Researcher: The target is an archaeal acylphosphatase: MIRAHVIFEGKVQGVYFRAFVKKISDEMGINGWVKNLSDGNVEAVFEGEKDIVEKVIERCSTEHPRAIVRNTKISWEEPEHIIGFEIKY

The starting antibody Fv, numbered sequentially along each chain, is: VH: QVQLPESGPRLVKPSETLSLTCSVSGEPVTSKDALWTWIRQHPGKGLEWIGNILGTTFTIYSPSLKTRLTISIDTSKNQFYLRLNSATAADTAVYYCARGRLGETPGGYGYFAIEVWGQGTTVTVSS VL: DIVMTQSPLSLPVTPGEPASISCRSSQSLLDSNGENLLDWYLQKPGQSPQLLIYLASNRASGVPDRFSGSGSGTYFTLKISRVEAEDVGVYYCMQTEYDQPTFGQGTKVEIK

Computed backbone of the complex, before any changes:
């Protein structure tokens, strides 16, 4: 059980990117949340098995049909034991 | 010019599957800025968004319909589809397929607008 | 769920005079970059809807400049500076800030 705090930078707002992050996370059984930031980036938290969390971050960074993720900043944190994955507004 | 004729059975029996096809002409269904969309309008009522698909596999569904709803694309036929399982009389409506635009402002921000609508097809769910 | 409430629901108009329709959302439609994710559509009698305004104030291609949109946050207005007979129909606002676009209930504009 680990926790990743992630900033996705690039053209990531207004393209259903948060919905995509939730879809990938739900498919892979990863808990956490995702939200838009006022600087145009997207902030997310992922909790789960390390290898699966890393795969979720990679898929979110590379697989969206329209978003352009130019940079992905990852910080590792102590788990808060979040249940489920939600989009924050 | 983009055109979006809808087709499929106009009468569906209760409990059966409502199935519609949208044939896309004037651009490939794989266009990068397109968000292919289904909307319906119940008799005498307003518009209701049903769902959309971005790319070929990324679907977003109305929560009230998601357990019964499938939207899919066939790139070789340049078509996208609506399937709504377990139909009831409450599903009687005019169904529109539509081209949604995922546009971009100069600041790189995305937006969604429904820029081209099909003619609509009436589907009646009745014994 | 985001509820979109339009006012009035019925708007009789005289050609040549201005008209105004409002749309309220139950939550702010202002995104984190300062854009308002609100569109306006017109459904003329017997026709499919057509896009009028996107991002609260931008006219879609081919839309006459007598149509203008304004507002921010939770309250939005569509104005027609001089109504023409061809402007009759039902006007809908739609929010797109959340993953689940929702329409207002419609405002029927008709010649009195």
């Amino acid at each position: 059980m680990i926790r990743a705090h992630v900033i996705f930078e690039g053209k990531v707002q207004g393209v259903y990117f948060r919905a995509f992050v939730k879809k990938i996370s739900d498919e892979m059984g990863i808990n956490g949340w995702v939200k838009n930031l006022s600087d145009g980036n997207v902030e997310a938290v992922f909790e789960g098995e390390k290898d699966i969390v890393e795969k979720v971050i990679e898929r979110c960074s590379t697989e969206h049909p329209r978003a352009i993720v130019r940079n992905t900043k990852i910080s590792w944190e102590e788990p808060e034991h979040i249940i489920g994955f939600e989009i924050k507004y | 010019q983009v055109q979006l004729p809808e087709s499929g059975p106009r009468l569906v029996k209760p409990s059966e599957t409502l199935s519609l096809t949208c044939s896309v002409s004037g651009e490939p269904v794989t266009s990068k800025d397109a968000l292919w969309t289904w909307i319906r309008q119940h008799p005498g009522k307003g518009l209701e968004w049903i769902g959309n698909i971005l790319g070929t596999t990324f679907t977003i569904y109305s929560p009230s319909l998601k357990t019964r709803l499938t939207i899919s694309i066939d790139t070789s036929k340049n078509q996208f589809y609506l399937r709504l399982n377990s139909a009831t009389a409450a599903d009687t409506a005019v169904y529109y397929c539509a081209r949604g635009r995922l546009g971009e402002t100069p600041g790189g921000y995305g937006y969604f607008a429904i820029e081209v609508w099909g003619q609509g097809t009436t589907v009646t769910v009745s014994s | 769920d985001i509820v979109m409430t339009q006012s009035p629901l019925s708007l009789p108009v005289t050609p040549g005079e201005p008209a105004s329709i409002s749309c309220r959302s139950s939550q702010s439609l202002l995104d984190s970059n300062g854009e308002n994710l609100l569109d306006w559509y017109l459904q003329k009698p017997g026709q499919s809807p057509q896009l009028l305004i996107y991002l609260a104030s931008n006219r879609a291609s081919g839309v006459p400049d007598r149509f203008s949109g304004s507002g921010s946050g939770t309250y939005f207005t569509l104005k027609i500076s001089r109504v023409e007979a061809e402007d009759v129909g039902v006007y809908y606002c739609m929010q797109t800030e959340y993953d689940q676009p929702t329409f207002g209930q419609g405002t029927k504009v008709e010649i009195k």

Modeller: All structures and binding effects here are computed, not measured, and would need experimental confirmation.

Researcher: Tighter or looser binding after heavy L35Q?

Modeller: Looser, by prediction, so the starting design remains the baseline. Both side chains in this CDR-H1 position rest against target Y16. Heavy N52 gains a hydrogen bond to that tyrosine, but heavy L102 loses contact with it, and light S32 loses its bond to the target L37 backbone. Nonpolar leucine may suit the aromatic ring better.

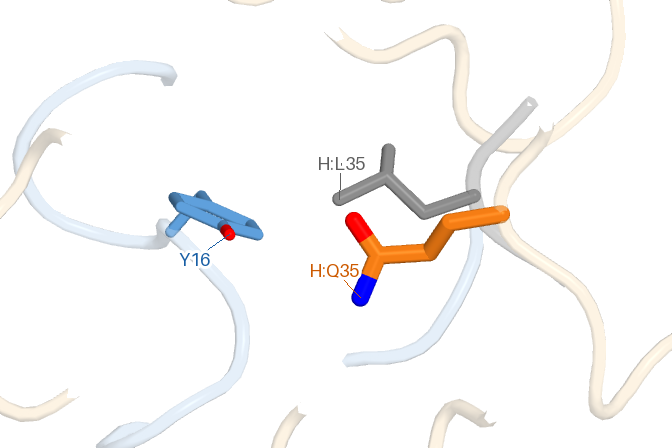
Heavy L35Q beside target Y16, with the old side chain gray, the new one orange and the target blue. Here and below, any dashes link polar atoms that lie close in one sampled model; the text counts only contacts that most of the models share.

Researcher: Should I prioritize heavy G110F with light P101L?

Modeller: Yes, predicted binding rises, and this becomes the baseline. In CDR-H3, glycine's backbone hydrogen bond with target Q13 gives way to phenylalanine packing against target K11, G14 and V15. Light 101 in CDR-L3 only grazes target Y16 either way, while light Y98 and D99 gain hydrogen bonds to target Y89. The ring plausibly helps by covering more surface, though the mutations come together.

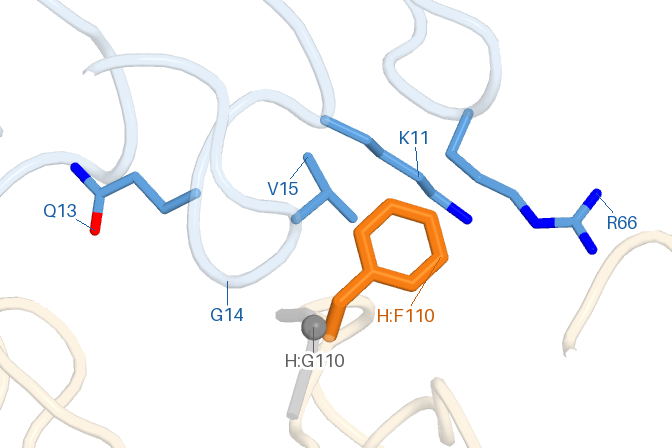
Heavy G110F with target K11, Q13, G14 and V15.

Researcher: In which direction do heavy K32R, heavy I60V and light N36S push binding?

Modeller: Upward in the model, and all three carry forward. In CDR-H1, arginine keeps lysine's packing and backbone hydrogen bond with target R66, despite the like charges. The smaller valine in CDR-H2 still meets target Y16, which heavy N52 now packs against and hydrogen-bonds. Light 36 in CDR-L1 has no lasting contact before or after. No single mutation can take the credit.

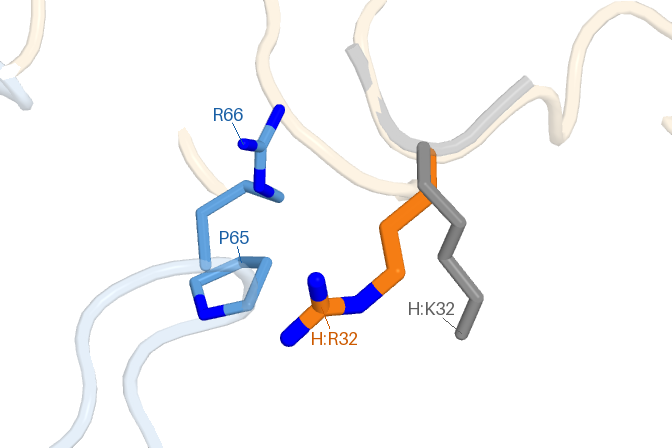
Heavy K32R beside target P65 and R66.

Researcher: Relative to the baseline, is heavy G55P a tighter or looser binder?

Modeller: Far looser, as modelled. This CDR-H2 glycine brushes target P65, whereas proline makes no stable contact. Heavy R32, N52 and F58 also lose packing against target R66, Y16 and P65, respectively. Proline's restricted backbone may distort the loop.

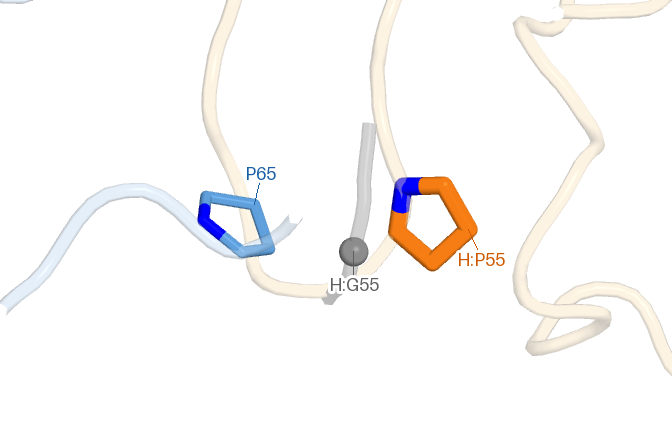
Heavy G55P near target P65.

Researcher: Does heavy Y109Q make a better or worse binder?

Modeller: Neither; predicted binding stays comparable, and tyrosine is retained. In CDR-H3, glutamine trades packing against target G40 for packing against target Q13 and hydrogen bonds to both backbones. Those bonds may only repay the cost of taking polar groups out of water.

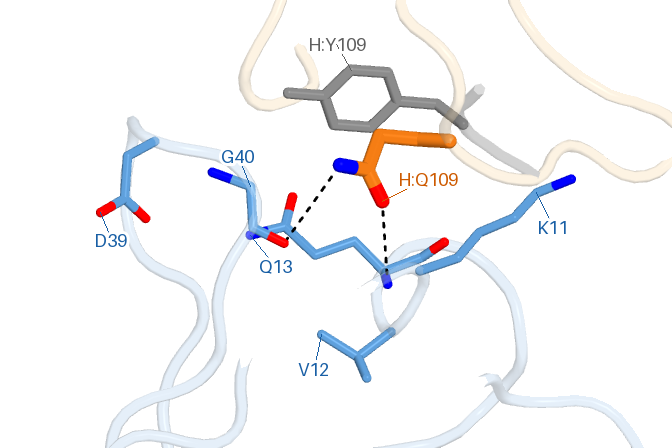
Heavy Y109Q with target Q13 and G40.

Researcher: Should I prioritize the mutant combining heavy R32W, light Y98N and light D99Y?

Modeller: No, predicted binding falls sharply. In the baseline, heavy R32 contacts target R66, both light residues hydrogen-bond to target Y89, and light D99 forms a salt bridge with target R18. Removing that charge could hurt, but the mutant cannot be placed reliably, so its contacts offer no explanation.

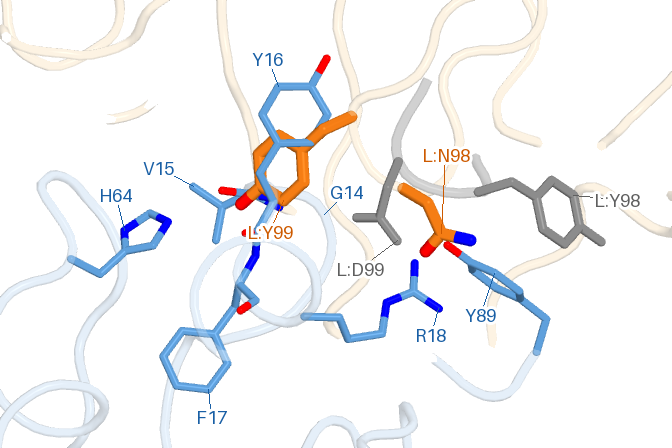
Light D99Y and Y98N laid onto the baseline pose, near target Y16, R18 and Y89.

Researcher: Which way does heavy F110L push binding?

Modeller: Downward, the prediction says. Phenylalanine reaches target K11, G14, V15 and R66, while leucine reaches only V15. Being hydrophobic seems insufficient without the ring's breadth.

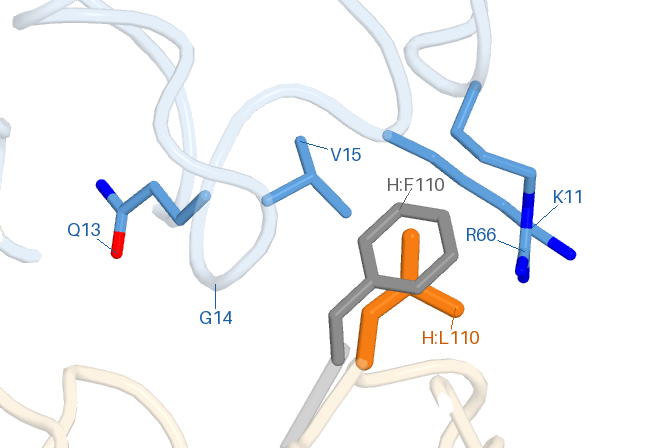
Heavy F110L with target K11, G14, V15 and R66.

Researcher: Is light E97D tighter or looser than the baseline?

Modeller: Neither; computed affinity roughly matches, so glutamate stays. It only skims target R18 from CDR-L3, whereas the shorter aspartate forms a salt bridge. Surface charge pairs compete with water, which may explain the lack of gain.

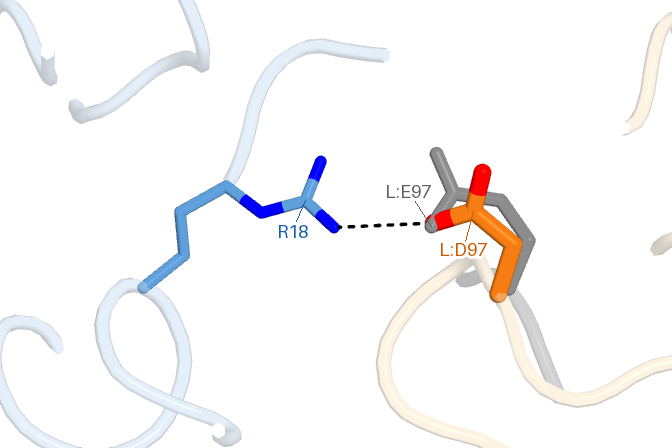
Light E97D beside target R18.

Researcher: Does heavy L102I give a better or worse binder?

Modeller: A better one, by prediction, and it becomes the baseline. This CDR-H3 leucine packs against target V15 and R66, with a backbone hydrogen bond to the latter; isoleucine hardly touches either. However, heavy Y109 gains packing against target Q13, and heavy F112 against target V15. Branching nearer the backbone may shape the loop so that its neighbours fit better.

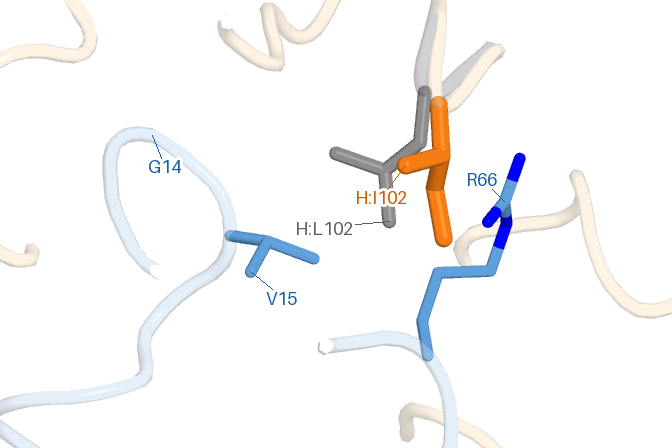
Heavy L102I with target G14, V15 and R66.

Researcher: Tighter or looser after heavy G55A with heavy F58M?

Modeller: Much looser in the model. Alanine adds packing against target P65. However, the CDR-H2 phenylalanine spans target Y16, A19, F20, K23, H64 and P65, and methionine keeps only A19, F20 and P65. Heavy Y109 and F110 also lose contacts with target Q13. A flexible chain may replace a flat ring poorly, though losing glycine could matter too.

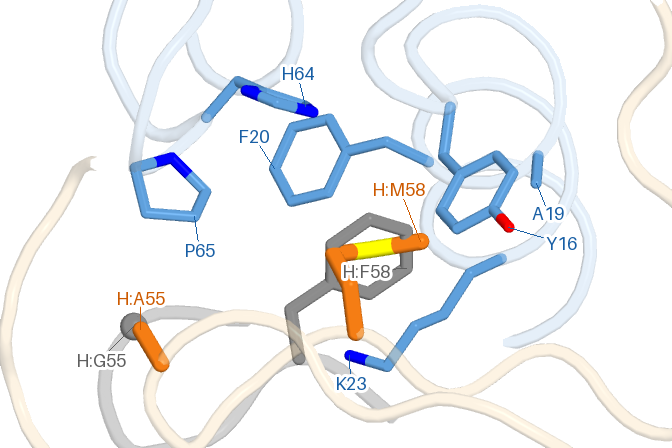
Heavy F58M and G55A with target Y16, F20, K23 and P65.

Researcher: Is heavy F110L with light D99W worth prioritizing?

Modeller: No, expected binding drops steeply. No dependable pose emerges, so the new contacts are unknown. The mutant removes both the ring covering the target loop around G14 and the charge paired with target R18. Heavy F110L was already unfavorable alone on an earlier baseline.

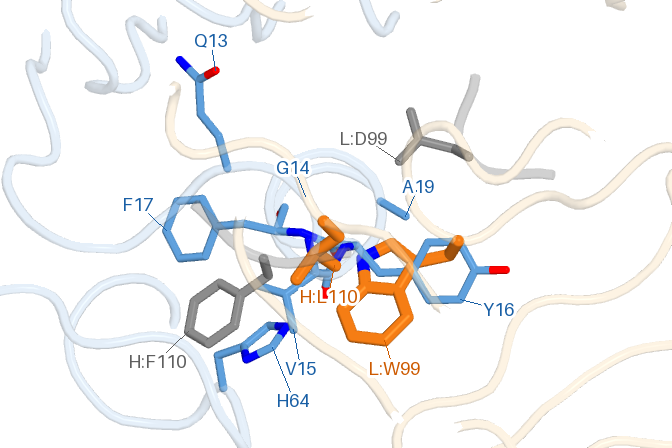
Heavy F110L and light D99W laid onto the baseline pose, near target G14, V15, Y16 and A19.

Researcher: In which direction does heavy F110T move binding?

Modeller: Far downward, as computed. Phenylalanine now contacts target K11, Q13, G14, V15, R66 and A67, and shares a backbone hydrogen bond with Q13. Threonine retains only G14, and heavy E104 loses its salt bridge with target R66. A small polar side chain apparently cannot span these two target loops.

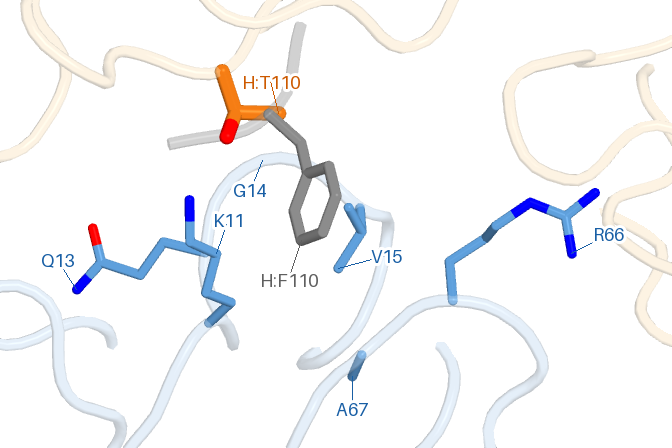
Heavy F110T with target K11, Q13, G14, V15, R66 and A67.

Researcher: Against the baseline, is heavy Y109A with light E97D tighter or looser?

Modeller: Neither; predicted affinity is similar, and the baseline stands. Alanine gives up tyrosine's contacts with target G40 and scarcely reaches target Q13. Aspartate exchanges a backbone hydrogen bond to target R18 for a salt bridge. The effects could cancel, but the earlier single mutants also suggest both positions are tolerant.

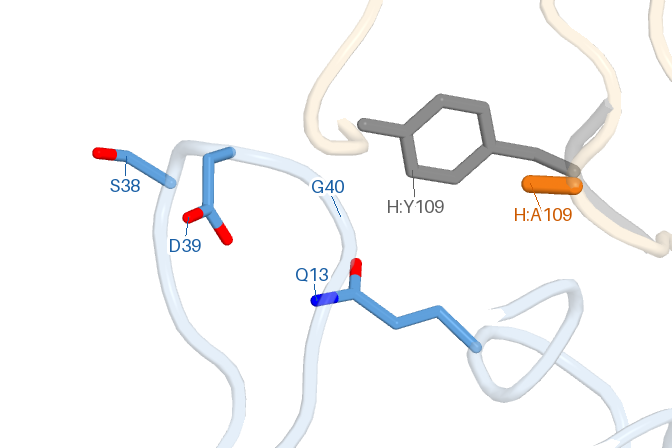
Heavy Y109A near target Q13 and G40.

Researcher: Do heavy V60L, Y109Q and F110Y together make a better or worse binder?

Modeller: A worse one, by prediction. Leucine still meets target Y16, but glutamine loses the hold on target Q13 and G40. The new tyrosine hydrogen-bonds to target R66 while losing target Q13 and A67. Its hydroxyl may shift the ring, though the cause isn't isolated.

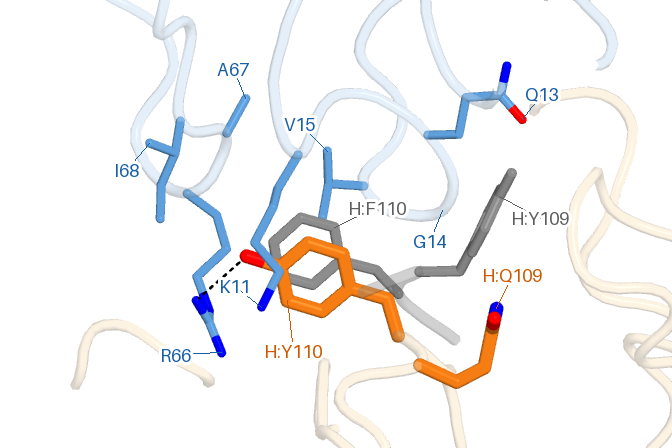
Heavy F110Y and Y109Q with target Q13, R66 and A67.

Researcher: Tighter or looser after heavy F58W?

Modeller: Looser, as modelled. Tryptophan keeps target A19, F20, K23 and P65 but loses Y16 and H64, and heavy L35 also parts from target Y16. The larger ring probably fits this site less well.

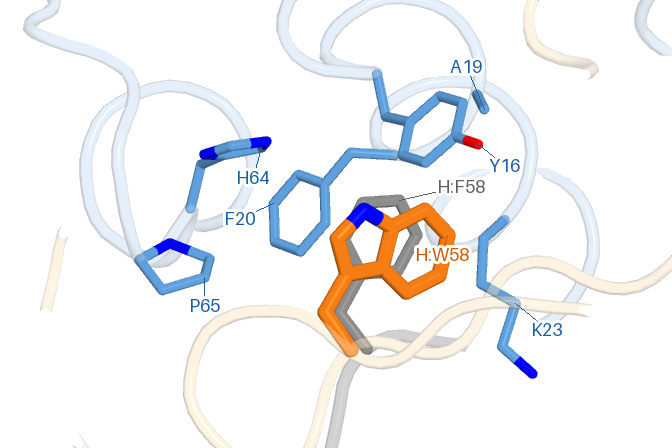
Heavy F58W among target Y16, A19, F20, K23, H64 and P65.

Researcher: Should I prioritize light D99W alone?

Modeller: No, predicted binding falls a long way. Tryptophan lies against target A19 and K23, forfeiting aspartate's salt bridge with target R18, hydrogen bond to Y89 and packing against Y16. Light Y98 also loses its bond to target Y89. Bulk seems a poor substitute for this polar network.

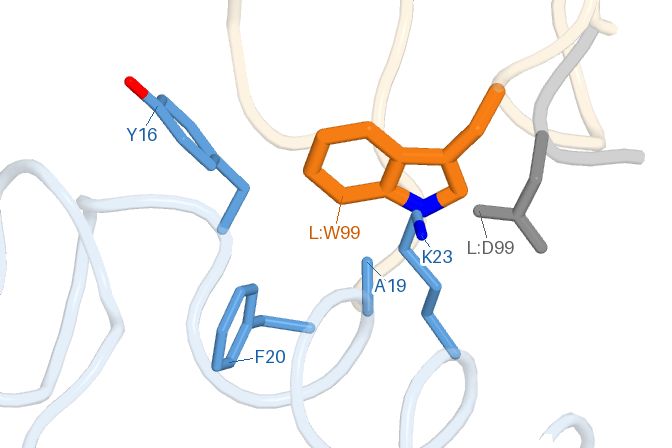
Light D99W near target Y16, A19 and K23, with the baseline binder laid onto the new pose.

Researcher: Which design is best overall?

Modeller: The one carrying heavy K32R, I60V, L102I and G110F with light N36S and P101L, predicted to bind far better than the start: VH: QVQLPESGPRLVKPSETLSLTCSVSGEPVTSRDALWTWIRQHPGKGLEWIGNILGTTFTVYSPSLKTRLTISIDTSKNQFYLRLNSATAADTAVYYCARGRIGETPGGYFYFAIEVWGQGTTVTVSS VL: DIVMTQSPLSLPVTPGEPASISCRSSQSLLDSNGESLLDWYLQKPGQSPQLLIYLASNRASGVPDRFSGSGSGTYFTLKISRVEAEDVGVYYCMQTEYDQLTFGQGTKVEIK

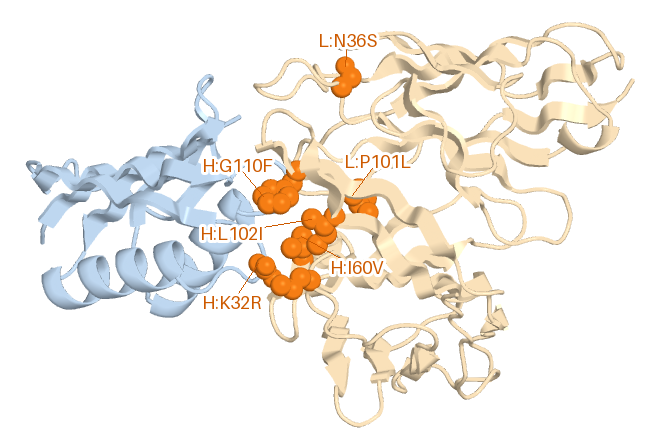
The final complex, with the target pale blue, the binder pale orange and mutated side chains as orange spheres.

Researcher: What does this target want from a binder?

Modeller: The predictions favor phenylalanine at heavy 110, bridging the target's Q13 and R66 loops, and at heavy 58, between the target's F20 helix and P65 loop. They also favor aspartate at light 99, linking target R18 and Y89. Around target Y16, the preferred design places nonpolar heavy L35 and V60 alongside hydrogen-bonding heavy N52. Isoleucine at heavy 102 and glycine at heavy 55 probably support loop shape.

Heavy 109 and light 97 tolerate some change, but extra polar bonds there bring no predicted gain. The predictions argue against glutamine at heavy 35, proline at heavy 55, leucine or threonine at heavy 110, and tryptophan at heavy 58 or light 99.